Fitting a nanobody to a helix-turn-helix domain

How does a binder grip a surface where acidic and basic side chains crowd around a few nonpolar ones? Covering a charge strips away its water, a cost that hydrogen bonds or an opposite charge must repay. That is the problem posed by our target, a helix-turn-helix domain protein from Pseudomonadota. All structures here are computer models, and all outcomes are predicted from them rather than measured.

Target: MPISSPRHAHDPVLTALGDAIRRSRRARGISQEDLAHVSAVDRSYMSSIERGVQNPGLVSIVRIARAMDMTVTELMAEAEL

Starting nanobody: EVQLLESGGGEVQPGGSLRLSCAASGFTDDDRGMHWYRQAPGKQREWVSTILSNGLTLYASSVKGRFTISRDNAKNTLYLQMSSLRAEDTAVYYCAKLESSRPRSTVDIYWGQGTLVTVKP

Co-folded model of the target and the binder:
């Protein structure tokens, strides 16, 4: 369905996931650069994921969660998804 | 009743080595890794290294190639072998372990009391 309103919002799913990744990373004291490196994810891609402007694939989500010693289930719970 | 107790800190010259230990007890989550963190004076606590339950080791870029994390599962003890120490490595080093909260599957971080490592300028 095309956009039917002049207002746009970030996709709440991507915002929730990005916020959860950022909170979890910051709680663990990991820099965004180090998380990207140990997750084998491009640095700018990690930044866009955390900002909620990128829809990461499942493999990227798994890599990011594992790098933080979390399961995907736990990361999704943090995001309330 | 979860406990983490670090030891092995001390003073060392630049280029020197130290080995840190952390005895863990009271944890029930068998599928969880263990971690080292550090906090330099006036700075936020930062991640140093992780060993995951499957044995995979991860390192912050600032310590990779100089520090080696290992774990003795039989003794439930975590180690950090530090080599080629620099003044910037001066910090209180903390052992940490994550454990799931049952009602919500949230993850809590448990910290030790820390052990001081001082690298003389």
């Amino acid at each position: 369905m095309p956009i039917s309103s002049p207002r746009h919002a970030h996709d709440p799913v991507l915002t929730a996931l990005g916020d959860a990744i950022r909170r979890s990373r910051r709680a663990r004291g990991i820099s965004q650069e180090d998380l990207a490196h140990v997750s084998a994810v491009d640095r700018s891609y990690m930044s866009s994921i955390e900002r909620g402007v990128q829809n990461p694939g499942l493999v990227s989500i798994v890599r990011i969660a594992r790098a933080m010693d979390m399961t995907v289930t736990e990361l999704m719970a943090e995001a309330e998804l | 009743e979860v406990q983490l107790l670090e030891s092995g800190g001390g003073e060392v010259q630049p280029g020197g080595s130290l080995r840190l230990s952390c005895a863990a007890s009271g944890f029930t989550d068998d599928d969880r890794g263990m971690h080292w963190y550090r906090q330099a004076p006036g700075k936020q606590r930062e991640w140093v290294s992780t060993i995951l339950s499957n044995g995979l080791t991860l390192y912050a870029s600032s310590v990779k190639g100089r520090f080696t994390i290992s774990r003795d599962n039989a003794k439930n003890t975590l180690y950090l072998q530090m080599s080629s120490l620099r003044a910037e490595d001066t910090a209180v080093y903390y052992c940490a372990k994550l454990e799931s909260s049952r009602p919500r599957s949230t993850v809590d971080i448990y910290w030790g009391q820390g052990t001081l490592v001082t690298v003389k300028p």

Numbering is sequential along each chain, not by an antibody scheme. At the start, binder residues R32, G33, H35, L52 and L98 surround target D69, while binder R32, S100 and V107 meet target E74. The nanobody framework joins in through Y37, W47 and S61. Each round mutates the best design so far, called the parent, and is compared with it.

Q: What does D108I, in the binder's CDR3 loop, do?

A: Predicted binding is improved. Neither aspartate nor isoleucine holds a lasting contact with the target, but binder S105 now rests against target E74, so the effect may be indirect, through loop shape. D108I is carried forward.

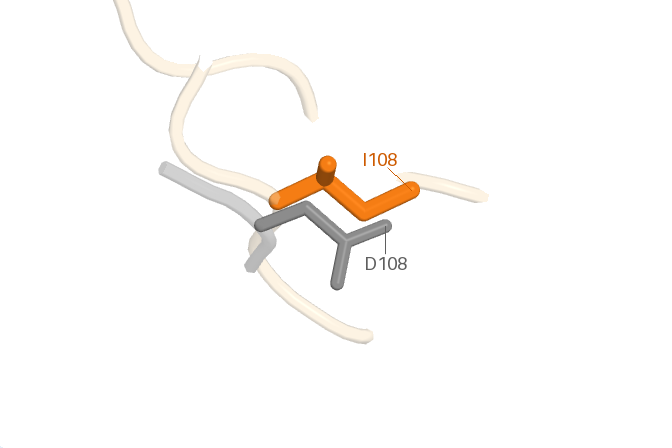
D108I, with the old side chain gray and the new one orange; target residues, blue in other close-ups, are too distant to draw. In every panel, a dashed line is a polar contact in that particular model; the text goes by what most predictions agree on, which may be fewer bonds.

Q: What about R32K in CDR1 with N54D in CDR2?

A: The pair is computed to be favorable and joins the parent. Lysine keeps the salt bridge to target E74, though it only leans on target D69, where arginine made a salt bridge and a backbone hydrogen bond. Binder N54 had no stable partner, whereas D54 pairs with target R66. That new charge pairing plausibly helps, but neither mutation is tested alone.

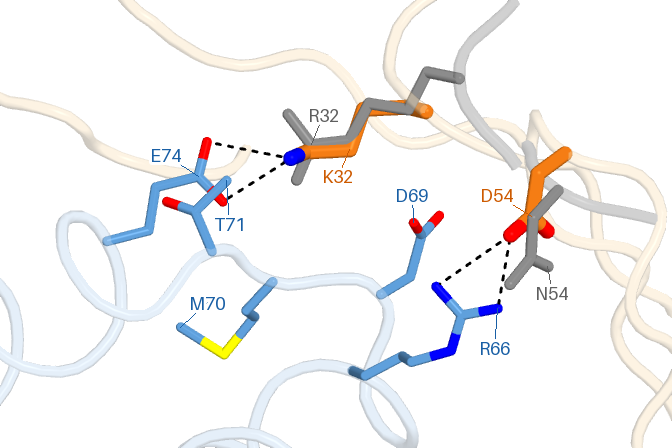
R32K and N54D with target R66, D69 and E74.

Q: How do L58T and L98R fare?

A: Predicted binding is greatly reduced, and no reliable complex emerges. In the parent, L58 lies against target V38 and A67, and L98 against target D69. Threonine offers less nonpolar surface, and arginine brings positive charge near target R28; either could be responsible.

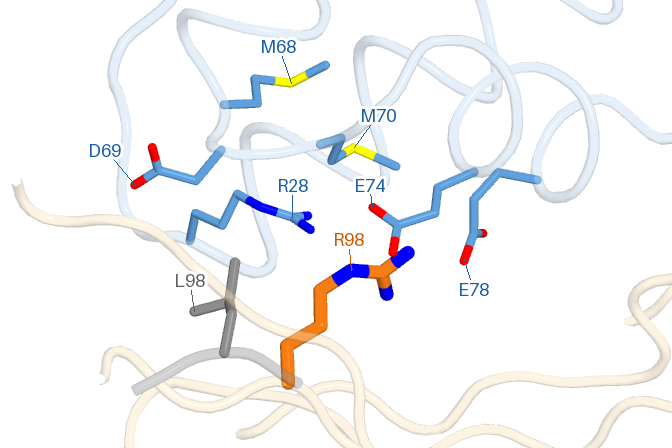
L98R with target R28, D69 and E74.

Q: Suppose we make L98I and S101R?

A: Predicted binding is essentially unchanged, so the parent stays. Isoleucine shifts the contact from target D69 to R28, while binder position 101 remains unengaged. Gains by binder K32 and W47 may offset CDR3's lost contacts with target M70 and E74.

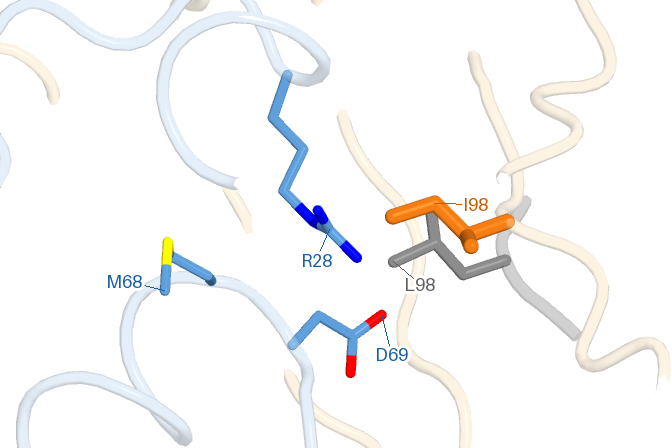
L98I with target R28, M68 and D69.

Q: What follows from G33N, H35D, L56I and L98Q together?

A: The set is computed to be strongly unfavorable, with no trustworthy pose. The parent's G33 backbone and H35 both hydrogen-bond to target D69, and an aspartate at 35 might repel that acid. The other mutations could share the blame.

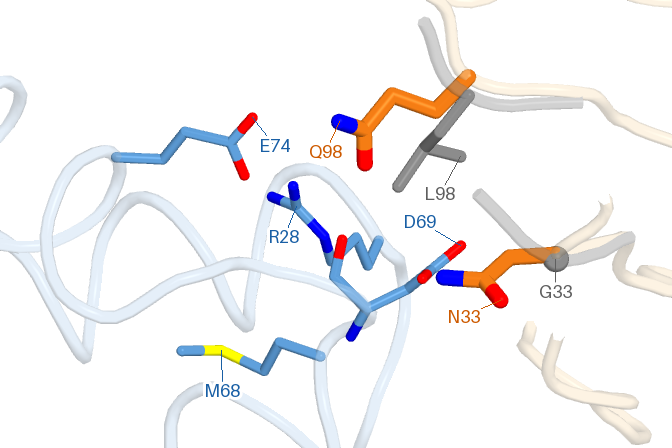
L98Q and G33N, overlaid on the parent's pose, with target R28, D69 and E74.

Q: And K32Y with S105K?

A: This variant is predicted to bind far more weakly. Tyrosine hydrogen-bonds to target E74 but cannot replace lysine's salt bridge. Binder position 105 also lets go of that glutamate, and binder L98 leaves target D69. A looser hold on these acids is a likely explanation.

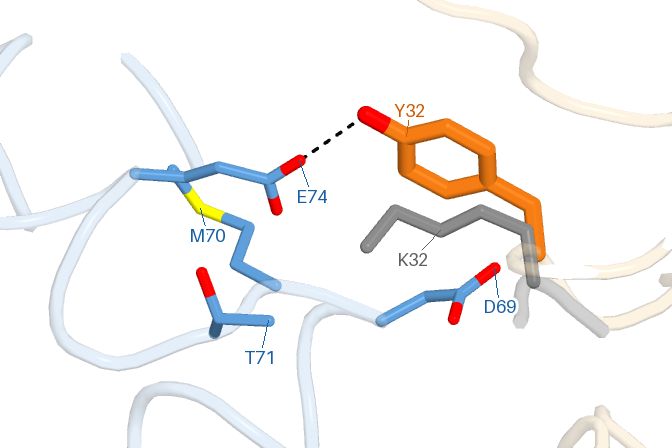
K32Y with target D69, M70 and E74.

Q: What if K32Y comes with L56E, L98I and I108L?

A: Predicted binding is sharply reduced, and the nanobody cannot be placed with confidence. The lysine that pairs with target E74 is again missing, which is suggestive but does not isolate the cause.

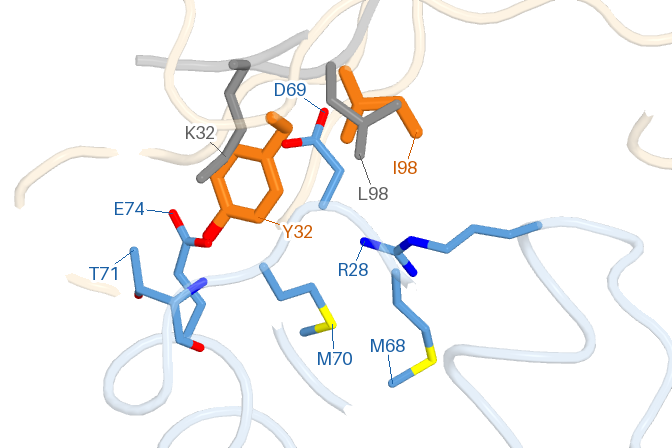
K32Y and L98I, overlaid on the parent's pose, with target R28, D69 and E74.

Q: Where do G33E, D54Y, Y59F and R104Q take us?

A: They are computed to be highly unfavorable, leaving the pose uncertain. The parent's Y59 and R104 only graze the target, so suspicion falls on the other mutations: G33E puts an acid beside target D69, and D54Y removes the charged partner of target R66.

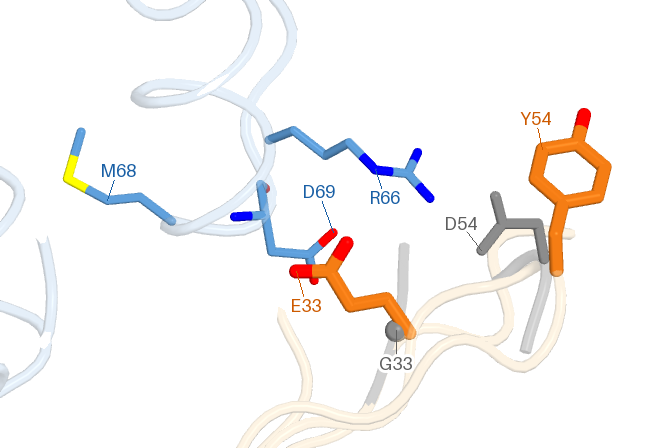
G33E and D54Y, overlaid on the parent's pose, with target R66 and D69.

Q: What does L98K do by itself?

A: The nanobody is predicted to bind much more weakly. Leucine rested on target D69; lysine hydrogen-bonds to that residue's backbone but sits close to the like charge of target R28. CDR3 also loses contacts with target M70 and E74. Those contacts vanish in the L98I round too, without an overall penalty, which points toward repulsion as the trouble here.

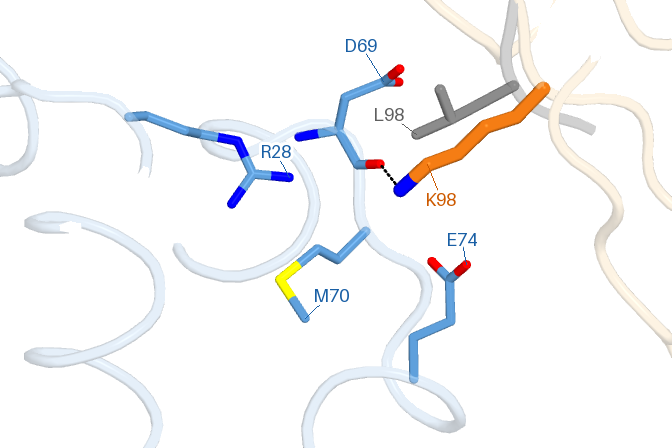
L98K, with the parent overlaid on the new pose, beside target R28, D69 and E74.

Q: How about D54N, L58F, L98I and T106I?

A: Predicted binding is greatly reduced, with no dependable structure to inspect. Reverting binder D54 removes the salt bridge to target R66, a possible cause, although this round cannot separate it from the other mutations.

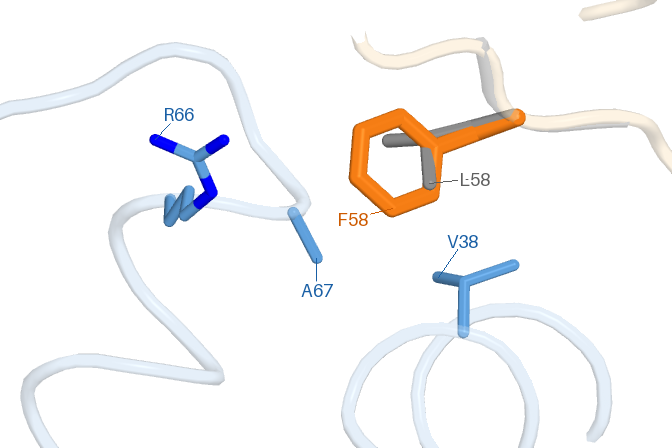
L58F, overlaid on the parent's pose, with target V38, R66 and A67.

Q: What happens with D31R, H35M, L98M and V107F?

A: The combination is computed to be very unfavorable, and the nanobody docks differently. Binder positions 35 and 98 leave target D69 for the area around target V38, while F107 settles among target R28, I30, M68 and D69. The new contacts apparently do not make up for the old arrangement, including histidine's hydrogen bond to target D69.

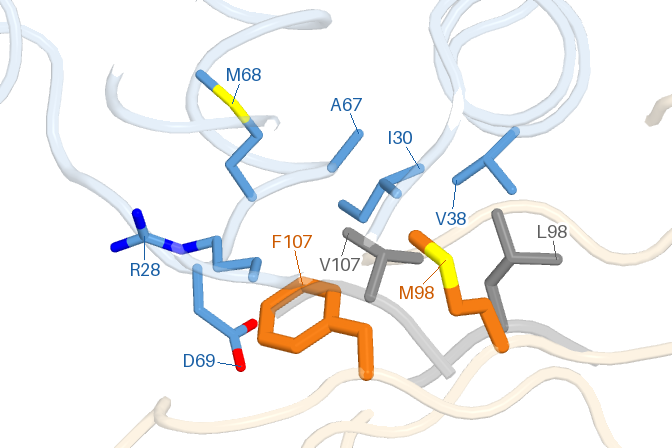
V107F and L98M, with the parent overlaid on the new pose, beside target R28, I30, V38 and D69.

Q: What do two threonines, L52T and S100T, bring?

A: Predicted binding is much reduced. Binder L52 lay against target R66 and D69, which the shorter threonine scarcely reaches, and T100 loses serine's hydrogen bond to target E74. Binder L56 now meets target R66, seemingly too little compensation.

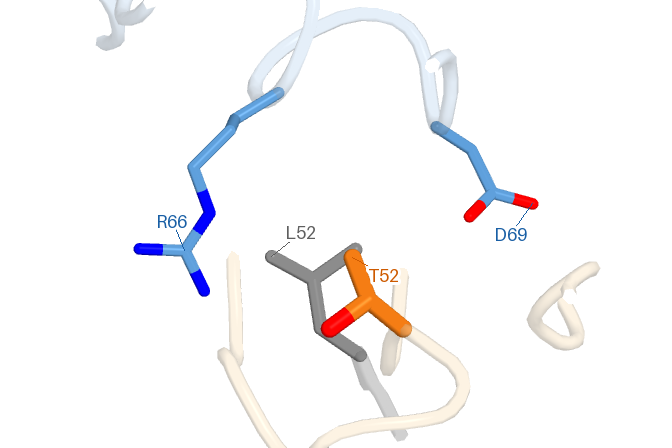
L52T with target R66 and D69.

Q: Now consider K32T, G33H, V107L and I109F. What is the result?

A: The variant is predicted to bind far more weakly and has no convincing pose. Threonine cannot form lysine's salt bridge to target E74, and histidine may crowd the spot where glycine approaches target D69. Both are inferences from the parent.

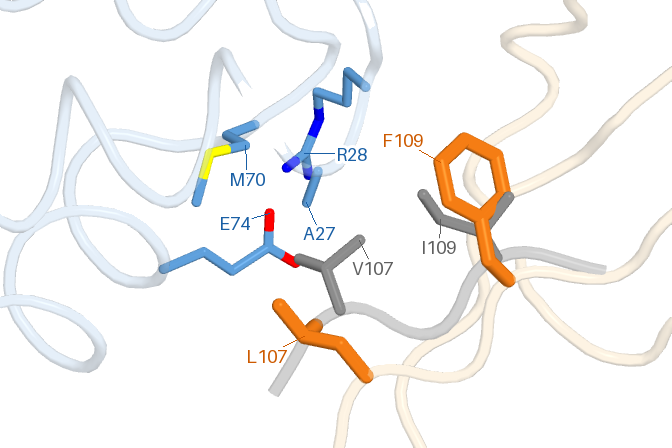
V107L and I109F, overlaid on the parent's pose, with target A27, R28, M70 and E74.

Q: What about V107T alone?

A: Predicted binding is about the same, and the parent is kept. Valine's packing against target M70 and E74 gives way to a faint touch on target R28, while binder K32 gains a hydrogen bond to the target D69 backbone. That packing therefore seems replaceable.

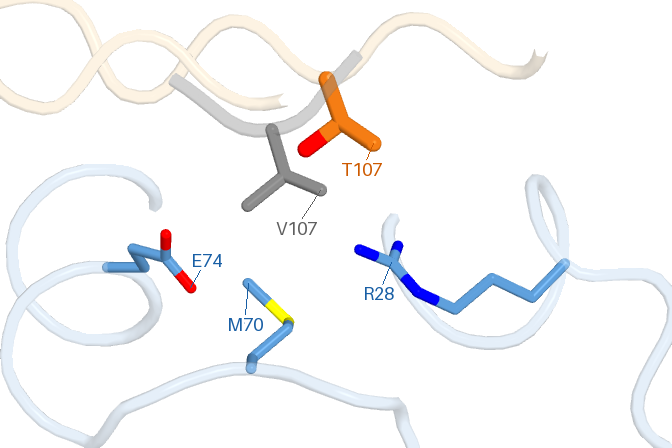
V107T with target R28, M70 and E74.

Q: How does K32Y do with only L98I beside it?

A: The pair is computed to be strongly unfavorable, and no credible complex results. Since L98I is tolerated alongside S101R, losing lysine's salt bridge to target E74 is the likelier cause.

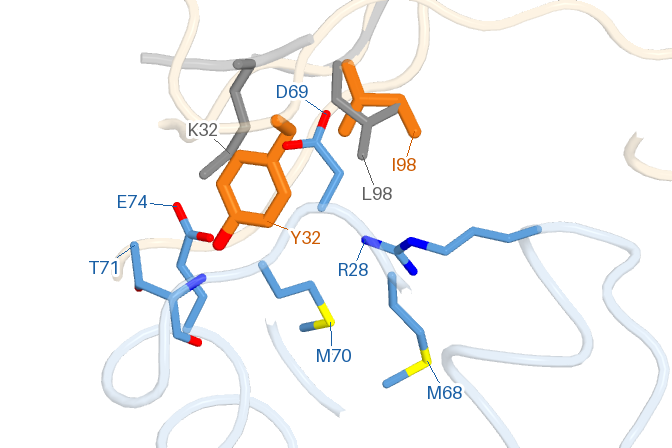
K32Y and L98I, overlaid on the parent's pose, with target R28, D69 and E74.

Q: What comes of L58F, L98I, P103G and V107P?

A: This design is predicted to bind more tightly, and all four mutations are kept. F58 retains leucine's contacts with target V38 and A67 and adds target R66. I98 moves from target D69 to R28, P107 moves from target M70 and E74 to A27, and G103 brushes target A77 and E78. Binder K32, W47 and R104 gain contacts, while S105 leaves target E74. No single mutation can claim the credit. Notice that L58F and L98I also appear in the unfavorable round with D54N, so their company matters.

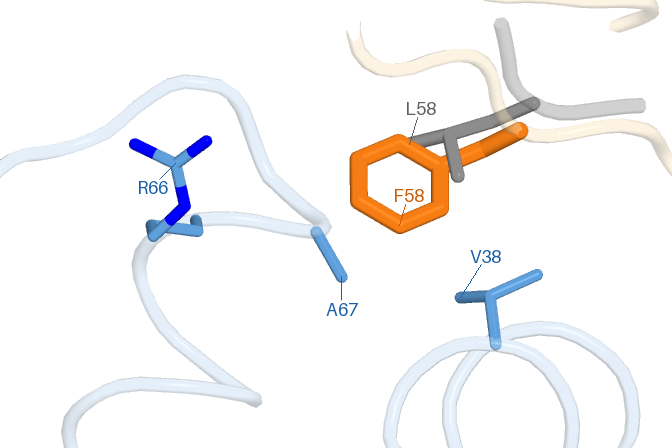
L58F with target V38, R66 and A67.

That design is the best overall, predicted to bind far more tightly than the start and with a confidently modelled interface. It carries R32K, N54D, L58F, L98I, P103G, V107P and D108I.

Final nanobody: EVQLLESGGGEVQPGGSLRLSCAASGFTDDDKGMHWYRQAPGKQREWVSTILSDGLTFYASSVKGRFTISRDNAKNTLYLQMSSLRAEDTAVYYCAKIESSRGRSTPIIYWGQGTLVTVKP

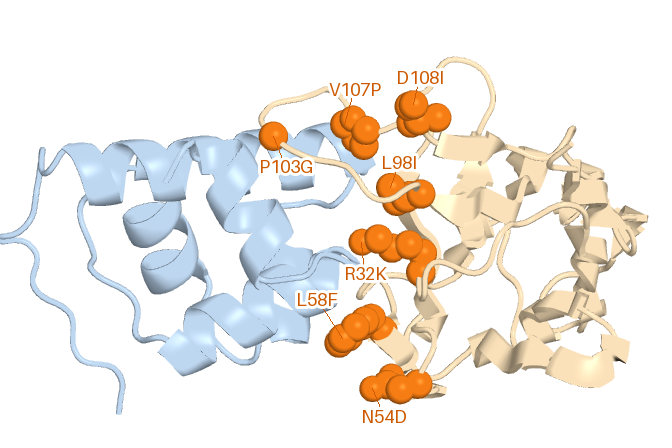
The final complex, with the target pale blue, the binder pale orange and side chains that differ from the start as orange spheres.

So what does this target want? The predictions favor matched charges, with binder K32 facing target E74 and binder D54 facing target R66. They favor keeping the small G33 and the hydrogen-bonding H35 at target D69. Nonpolar side chains suit the flanks: leucine at binder position 52, leucine or phenylalanine at 58, and leucine or isoleucine at 98. Framework residues Y37, W47 and S61, never varied here, hold target R28, G29, I30 and D34. CDR3 allows more latitude at 107, and in the final model its R104 pairs with target D19 despite the nearby target R23.

The clearest predicted liability is positive charge at binder position 98, beside target R28. On the less direct evidence of combined mutations, the predictions also disfavor tyrosine at 32, larger residues at 33, and giving up H35, L52 or D54.